Side-chain edits in a minibinder for microtubule associated protein 1 light chain 3 gamma

The target is microtubule associated protein 1 light chain 3 gamma.

Target sequence: MEWNQSENRPFKLRKRLATRIREATDIRAKYPNKIPVIVERYQKEKSLPKLDRTKFLVSEDISISQFIFTLRNRMSLTSTQAFYLLVNNNCLPCQSMTVAEVYRDNKDEDGFLYVTYASQEMFGDYGCDKDQ

Starting binder sequence: PTIEEQKKETIQEIKDAIIELEDEIEYLAELISSGSSSEEIDQSKFYIKQWIEFIIDAIKRYIALLQ

Predicted structure:
């Protein structure tokens, strides 16, 4: 029997908007000093592992650089392995900003902050260099 | 969308959610075995509850489409 789940679809395609709004609202009510973050691997990423979770709850005071460090540690990355974090199709956020600051400027309409990780910048470079 | 398209989408939502629930349960077991903080354990349990509630709601929606 083939399992029809060899690849997870993006979180936004796995839950309806109304459900995502309710979940983010409930998380914020339960943990008011935390930012709800959806962390996903770039779909064509080959070298970085999948995280064991999609939904993260991050302290509002943590910087982007600290968050990246946490994610690298969760993935057991060596110092030579490159890791880039993209927010809402923007390029790299300023790493000195707090997660709360990035959230206020970039949160989705559902109340989650969406980030994508990859080992190379070509994720954005390919998109920028595509004739259209 | 057609009723048939809604049925297929709802089934896929359930399948995807079951995978996430299994992953979160495994993560909870890891937190407990490693002696993680009560806050991390509570956060994991809260997410497990949200996945279970989503699955139950999705099953109810599918049953309603069968009328």
């Amino acid at each position: 029997m083939e399992w029809n789940q060899s690849e997870n679809r993006p979180f936004k395609l796995r839950k309806r908007l109304a459900t995502r709004i309710r979940e983010a609202t409930d998380i914020r009510a339960k943990y008011p000093n935390k930012i709800p973050v959806i962390v996903e691997r770039y779909q064509k990423e080959k070298s970085l592992p999948k995280l064991d979770r999609t939904k993260f709850l991050v302290s509002e005071d943590i910087s982007i650089s600290q968050f990246i460090f946490t994610l690298r540690n969760r993935m057991s990355l060596t110092s030579t392995q490159a890791f880039y974090l993209l927010v809402n199709n923007n390029c790299l956020p300023c790493q000195s900003m707090t997660v709360a600051e990035v959230y206020r400027d970039n949160k989705d309409e559902d109340g989650f902050l969406y980030v994508t990780y990859a080992s190379q910048e070509m994720f954005g470079d390919y998109g920028c260099d595509k004739d259209q | 969308p057609t009723i048939e398209e809604q049925k297929k989408e709802t089934i896929q939502e359930i399948k995807d959610a079951i995978i996430e629930l299994e992953d979160e349960i495994e993560y909870l077991a890891e937190l407990i075995s490693s002696g993680s903080s009560s806050e991390e354990i509570d956060q994991s349990k809260f997410y497990i509850k949200q996945w279970i509630e989503f699955i139950i709601d999705a099953i109810k929606r599918y049953i309603a489409l069968l009328q």

Every structure and binding outcome described here is a computational prediction, not a measurement.

1. Problem: What does proline in place of the binder's Glu20 do? Solution: The mutant is predicted to bind more weakly than the starting design. Glu20 forms a salt bridge with target Arg14 and a hydrogen bond with target Thr54. Proline offers neither and may distort the first helix, and no reliable pose emerges.

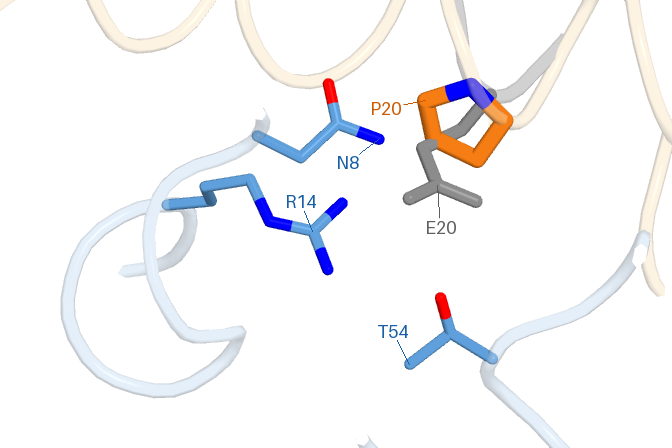
Proline in place of Glu20 is laid onto the earlier pose, with the old side chain gray, the new one orange, and target Asn8, Arg14 and Thr54 blue. In every panel, a dashed line is a polar contact in that particular model; only those that persist from model to model count as bonds in the text.

2. Problem: How does tryptophan in place of the binder's Glu24 fare? Solution: Predicted binding is weaker. Glu24, on the first helix, pairs with target Arg53, and the mutant cannot be placed with confidence. A bulky, neutral ring is probably a poor substitute for that charge.

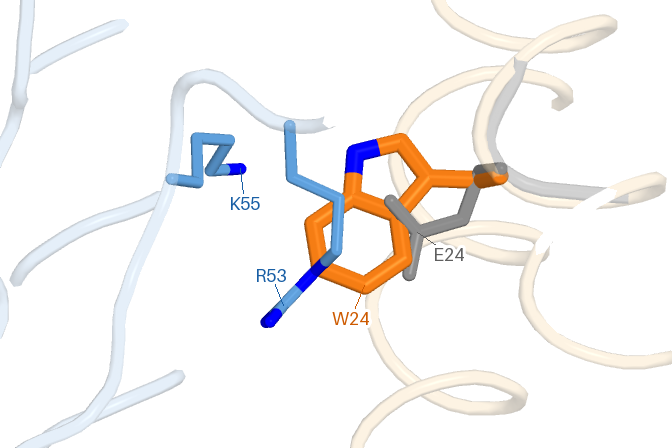
Tryptophan in place of Glu24 is overlaid on the earlier pose beside target Arg53 and Lys55.

3. Problem: What follows from valine in place of the binder's Ile19? Solution: Predicted binding is about the same, and the edit is not kept. Isoleucine only grazes target Asn8, while valine rests against target Glu7. This first-helix position seems peripheral.

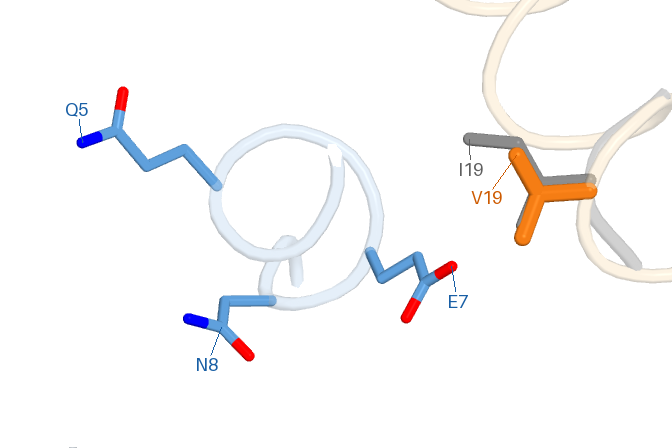
Valine in place of Ile19 appears with target Gln5, Glu7 and Asn8.

4. Problem: What happens with serine in place of Glu39 and tyrosine in place of Phe46, both on the binder's second helix? Solution: The mutant is predicted to bind more weakly. Glu39 pairs with target Lys34, and Phe46 nestles among target Asp26, Ile27, Lys30 and Tyr31. The mutant's pose is uncertain, and the lost charge, the added ring hydroxyl or both could be responsible.

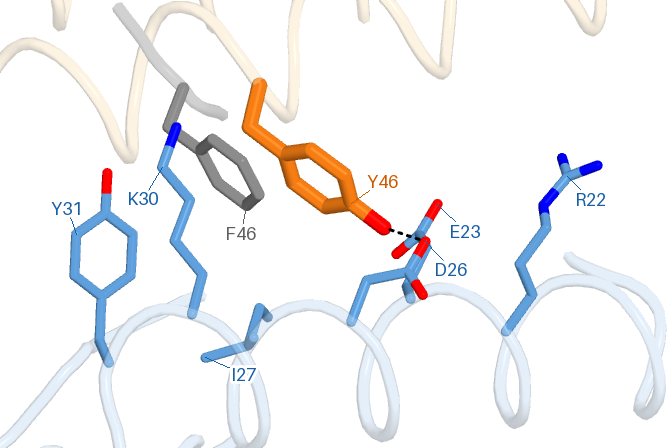
Tyrosine in place of Phe46 is shown with target residues including Asp26, Ile27, Lys30 and Tyr31.

5. Problem: What does phenylalanine in place of the binder's Tyr47 do? Solution: This mutant is predicted to bind more tightly and becomes the best design so far. The ring, on the second helix, keeps its contacts with target Ile27 and Lys55 and adds Phe56 and Leu57. Without the hydroxyl, it probably suits this largely nonpolar patch better.

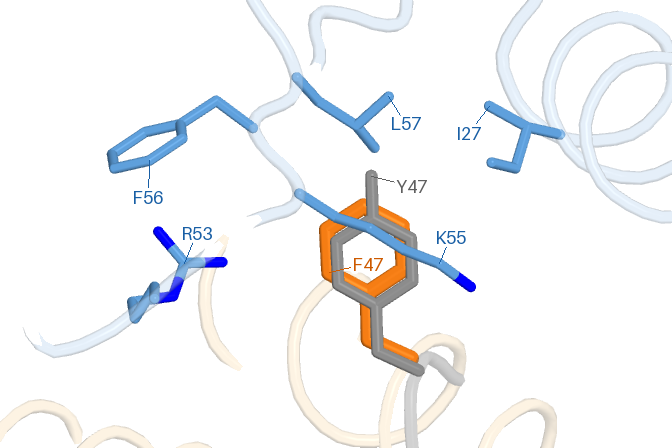
Phenylalanine in place of Tyr47 appears with target Ile27, Arg53, Lys55, Phe56 and Leu57.

6. Problem: With Phe47 carried forward, how does histidine in place of the binder's Asp16 fare? Solution: Binding is predicted to weaken. Histidine still lies against target Arg14 but loses the aspartate's salt bridge to target Arg9. A new contact between binder Phe47 and target Arg53 apparently does not compensate.

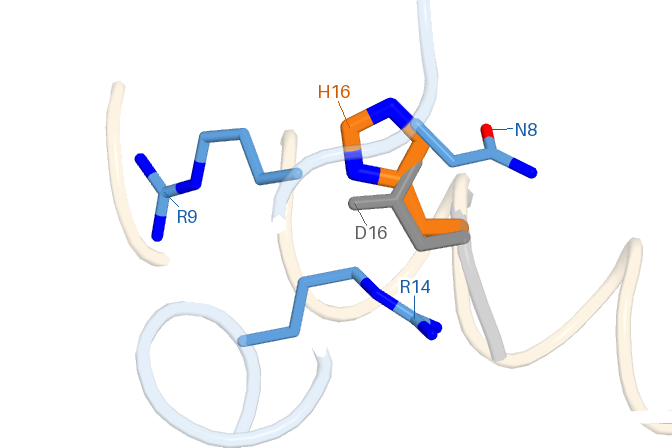
Histidine in place of Asp16 is drawn with target Asn8, Arg9 and Arg14.

7. Problem: What comes of leucine in place of the binder's Trp51? Solution: Tighter binding is predicted, and Leu51 joins Phe47 in the best design so far. Tryptophan reaches from the second helix to target Phe11, Lys15 and Lys55, whereas leucine only brushes Lys15. Binder Phe47 trades target Phe56 for Arg53, and binder Glu20 loses its hydrogen bond to target Thr54. These contacts do not explain the gain.

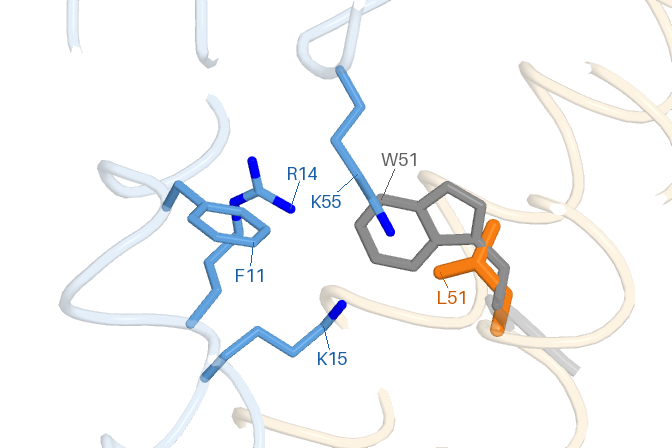
Leucine in place of Trp51 is shown with target Phe11, Arg14, Lys15 and Lys55.

8. Problem: What is the effect of arginine in place of the binder's Tyr27? Solution: The mutant is predicted to bind far more weakly. Tyr27, on the first helix, lies against target Arg53 and Arg74 and hydrogen-bonds to the latter. Another positive charge is probably repelled here, and no dependable pose is found.

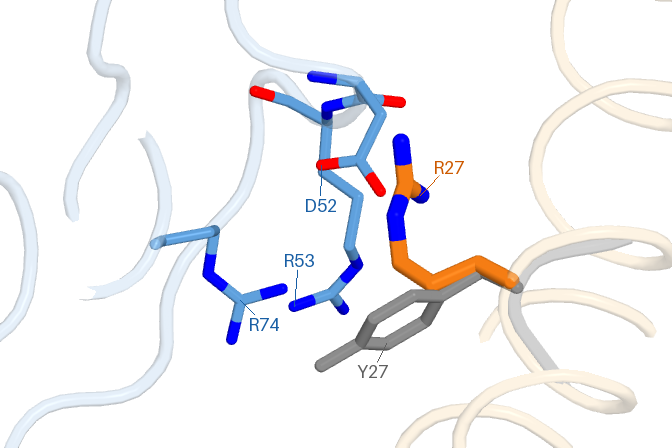
Arginine in place of Tyr27 is laid onto the earlier pose near target Asp52, Arg53 and Arg74.

9. Problem: How does the binder fare with alanine in place of Glu24 and glutamine in place of Phe47? Solution: Much weaker binding is predicted. Alanine cannot keep the salt bridge to target Arg53, and a polar amide replaces the ring that meets target Ile27, Arg53, Lys55 and Leu57. The resulting pose is unreliable, and the two effects cannot be separated.

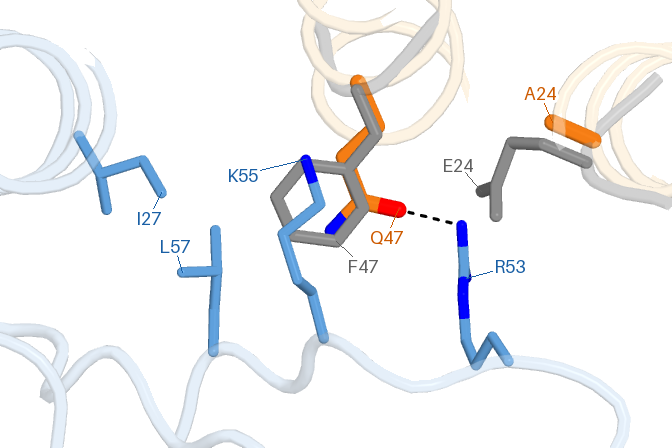
Glutamine in place of Phe47 and alanine in place of Glu24 appear with target Ile27, Arg53, Lys55 and Leu57.

10. Problem: What does leucine in place of the binder's Gln50 do? Solution: Predicted binding is essentially unchanged, so Gln50 stays. From the second helix, glutamine hydrogen-bonds to target Lys55 and the backbone of target Glu23, while leucine leans on target Ile27. Either those bonds contribute little or the nonpolar contact offsets their loss.

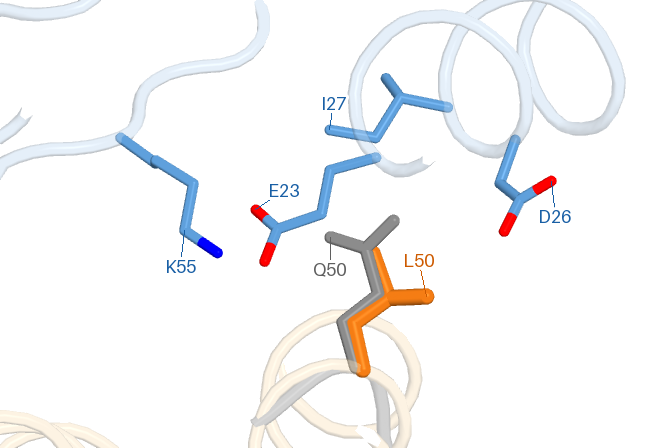
Leucine in place of Gln50 is drawn with target Glu23, Asp26, Ile27 and Lys55.

11. Problem: What happens with threonine in place of the binder's Ile19? Solution: The mutant is predicted to bind about as tightly, and Ile19 remains. Isoleucine has no consistent partner in the best design so far, and threonine only skims target Ser6, again suggesting a peripheral position.

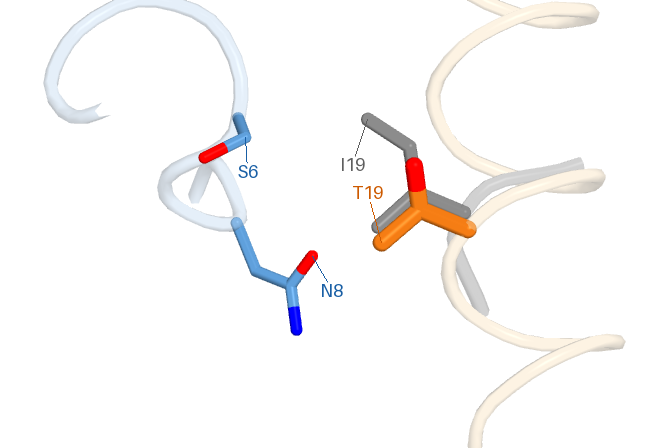
Threonine in place of Ile19 appears beside target Ser6 and Asn8.

12. Problem: What follows from tyrosine in place of the binder's Phe54? Solution: The prediction is weaker binding. Either ring reaches from the second helix to target Lys15 and Thr19. Binder Gln50 loses its hydrogen bond to target Lys55, but Leu50 gives that up without penalty, so the contacts leave the result unexplained.

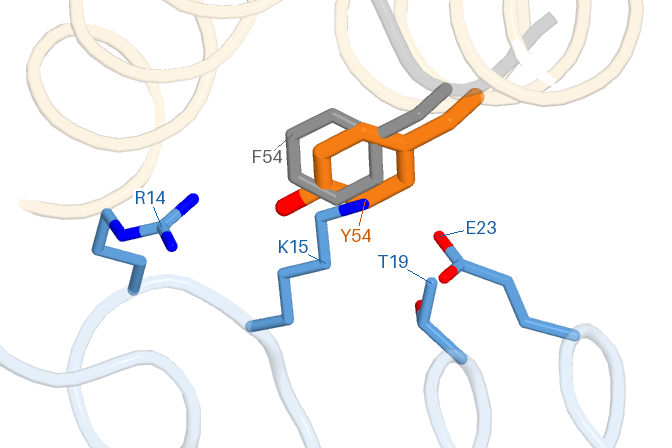
Tyrosine in place of Phe54 is shown with target Arg14, Lys15, Thr19 and Glu23.

13. Problem: What do serine in place of Tyr27 and phenylalanine in place of Gln50 do to the binder? Solution: It is predicted to bind far more weakly. Serine loses target Arg74 and hardly reaches Arg53. Phe50 exchanges glutamine's hydrogen bonds for packing against target Thr19, Arg22 and Glu23. Binder Glu20 and Asp57 gain salt bridges to target Lys55 and Arg22 respectively, while binder Phe54 leaves target Lys15. Losing the ring at position 27 is a plausible cause, though neither edit is tested alone.

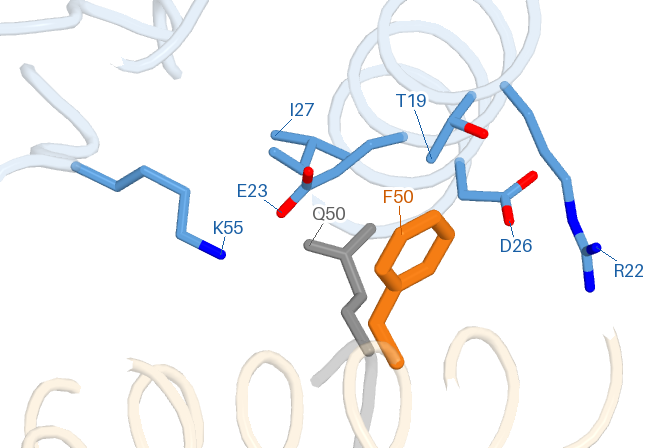
Phenylalanine in place of Gln50 appears with target residues including Thr19, Arg22 and Glu23.

14. Problem: How does histidine in place of the binder's Phe46 fare? Solution: Predicted binding is far weaker. Phenylalanine fits among target Asp26, Ile27, Lys30 and Tyr31. The smaller, more polar ring probably fills that site poorly, although the mutant gives no trustworthy pose to inspect.

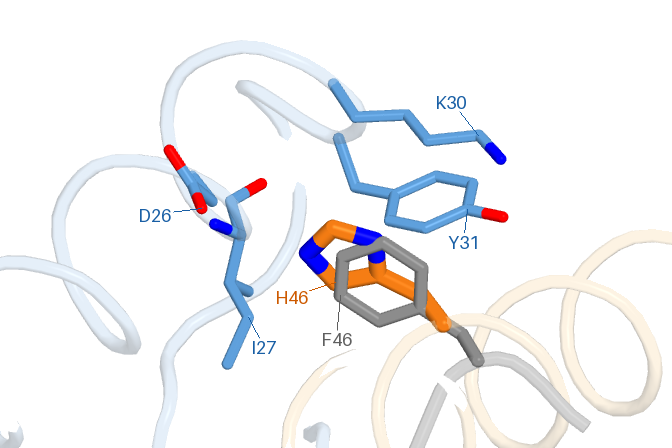
Histidine in place of Phe46 is drawn with target Asp26, Ile27, Lys30 and Tyr31.

15. Problem: What comes of tryptophan in place of the binder's Glu13? Solution: This first-helix mutant is predicted to bind more weakly. Tryptophan lies against target Arg14 and Arg16 but gives up the glutamate's salt bridge to Arg16. Added bulk seems not to make up for the charge.

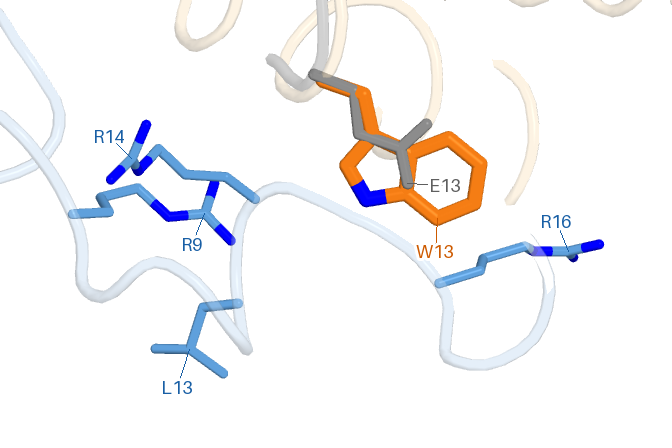
Tryptophan in place of Glu13 is shown with target Arg9, Leu13, Arg14 and Arg16.

16. Problem: What is the effect of aspartate in place of the binder's Tyr27? Solution: Weaker binding is predicted. Aspartate forms salt bridges with target Arg53 and Arg74, but it lacks the ring's packing and sits near the like charge of target Asp52. Since arginine also fares poorly, this site of mixed charge seems to prefer a neutral ring.

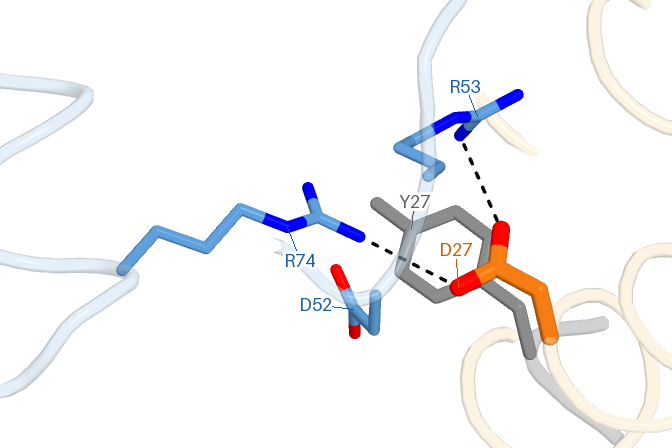
Aspartate in place of Tyr27 appears with target Asp52, Arg53 and Arg74.

17. Problem: How does the binder fare with leucine in place of Ala17 and phenylalanine in place of Tyr27? Solution: It is predicted to bind far more tightly, and both first-helix edits enter the best design so far. Alanine has no regular partner, whereas leucine meets target Lys15. Phe27 keeps target Arg53 but loses Arg74. Binder Asp16 now packs against target Arg9, and binder Glu20 pairs with target Lys55 while nearing the like charge of target Glu23. Binder Glu9, Glu13 and Gln50 lose their polar links to target Arg9, Arg16 and Lys55 respectively. Added nonpolar packing may explain the gain, but neither edit can be credited alone.

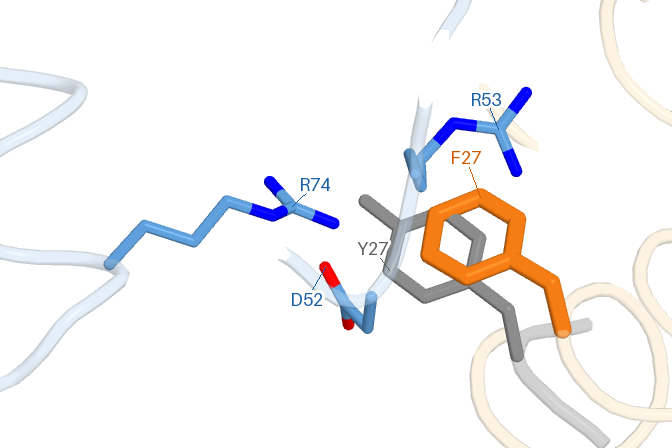
Phenylalanine in place of Tyr27 is drawn with target Asp52, Arg53 and Arg74.

18. Problem: What happens to the binder with glutamate in place of Phe46 and tyrosine in place of Phe47? Solution: Binding is predicted to weaken greatly. A charge replaces the ring lying among target Asp26, Ile27, Lys30 and Tyr31, and a hydroxyl returns beside target Ile27, Lys55 and Leu57. The mutant has no well-defined pose. Both edits may contribute, as earlier single edits favor phenylalanine at each position.

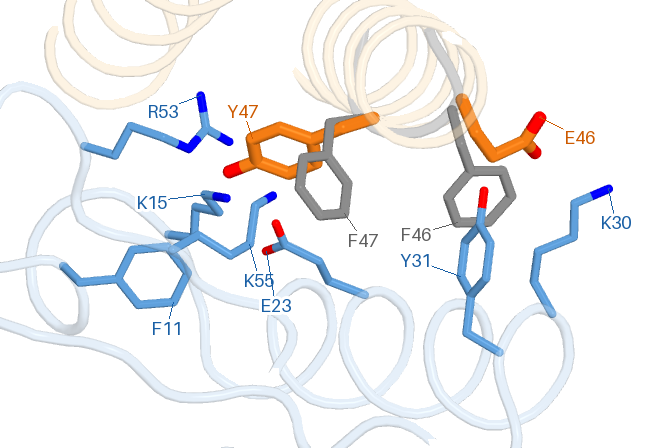
Tyrosine in place of Phe47 and glutamate in place of Phe46 are overlaid on the earlier pose, with target residues including Lys30, Tyr31 and Lys55.

19. Problem: What do arginine in place of Gln50 and tyrosine in place of Phe54 do to the binder? Solution: The mutant is predicted to bind more weakly. Arg50 exchanges a hydrogen bond to the backbone of target Glu23 for a salt bridge to target Asp26, and approaches target Arg22. Tyr54 keeps the ring's contacts with target Thr19, Arg22 and Glu23 and adds a hydrogen bond to Asp26. Binder Asp16 loses its packing against target Arg9. Repulsion between the arginines may contribute, and Tyr54 is already unfavorable alone in an earlier design.

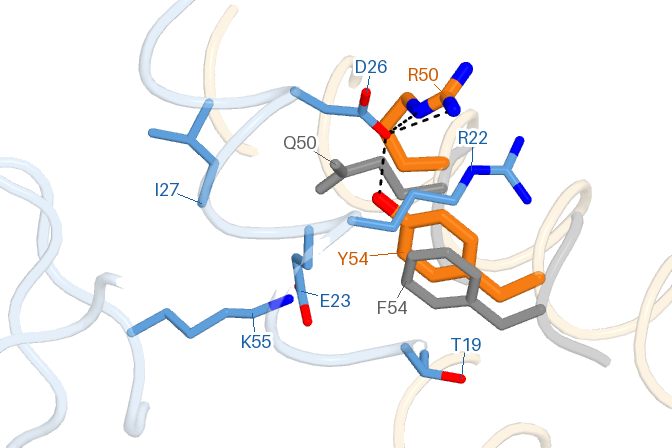
Tyrosine in place of Phe54 and arginine in place of Gln50 appear with target residues including Thr19, Arg22, Glu23 and Asp26.

The best design overall is mutant 17, which is predicted to bind far more tightly than the start. It carries leucine in place of Ala17 and Trp51, and phenylalanine in place of Tyr27 and Tyr47.

Final binder sequence: PTIEEQKKETIQEIKDLIIELEDEIEFLAELISSGSSSEEIDQSKFFIKQLIEFIIDAIKRYIALLQ

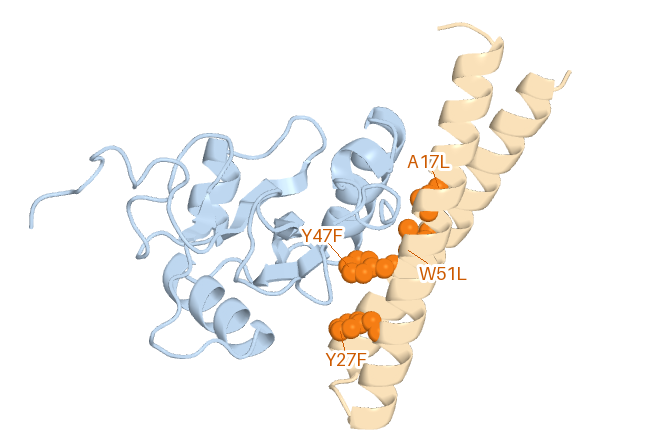
The final complex shows the target in pale blue and the binder in pale orange, with side chains that differ from the start as orange spheres.

The predictions favor a binder with nonpolar rings on its second helix: Phe46 against target Ile27, Lys30 and Tyr31, Phe47 against target Ile27, Lys55 and Leu57, and Phe54 against target Thr19, Arg22 and Glu23. Nearby, binder position 51 does better with leucine than with tryptophan.

On the first helix, they favor acidic side chains facing the target's arginines: binder Glu13 near target Arg16, Asp16 near Arg9, Glu20 near Arg14, and Glu24 near Arg53. Binder position 27 does best with a neutral ring against target Arg53, and Phe27 with Leu17 is favored as a pair. Binder position 19 tolerates valine or threonine, and position 50 tolerates leucine.

The predictions argue against removing those acids, putting proline at position 20, placing either charge at position 27, or making positions 46, 47 and 54 more polar. An extra salt bridge or hydrogen bond does not by itself mean tighter predicted binding.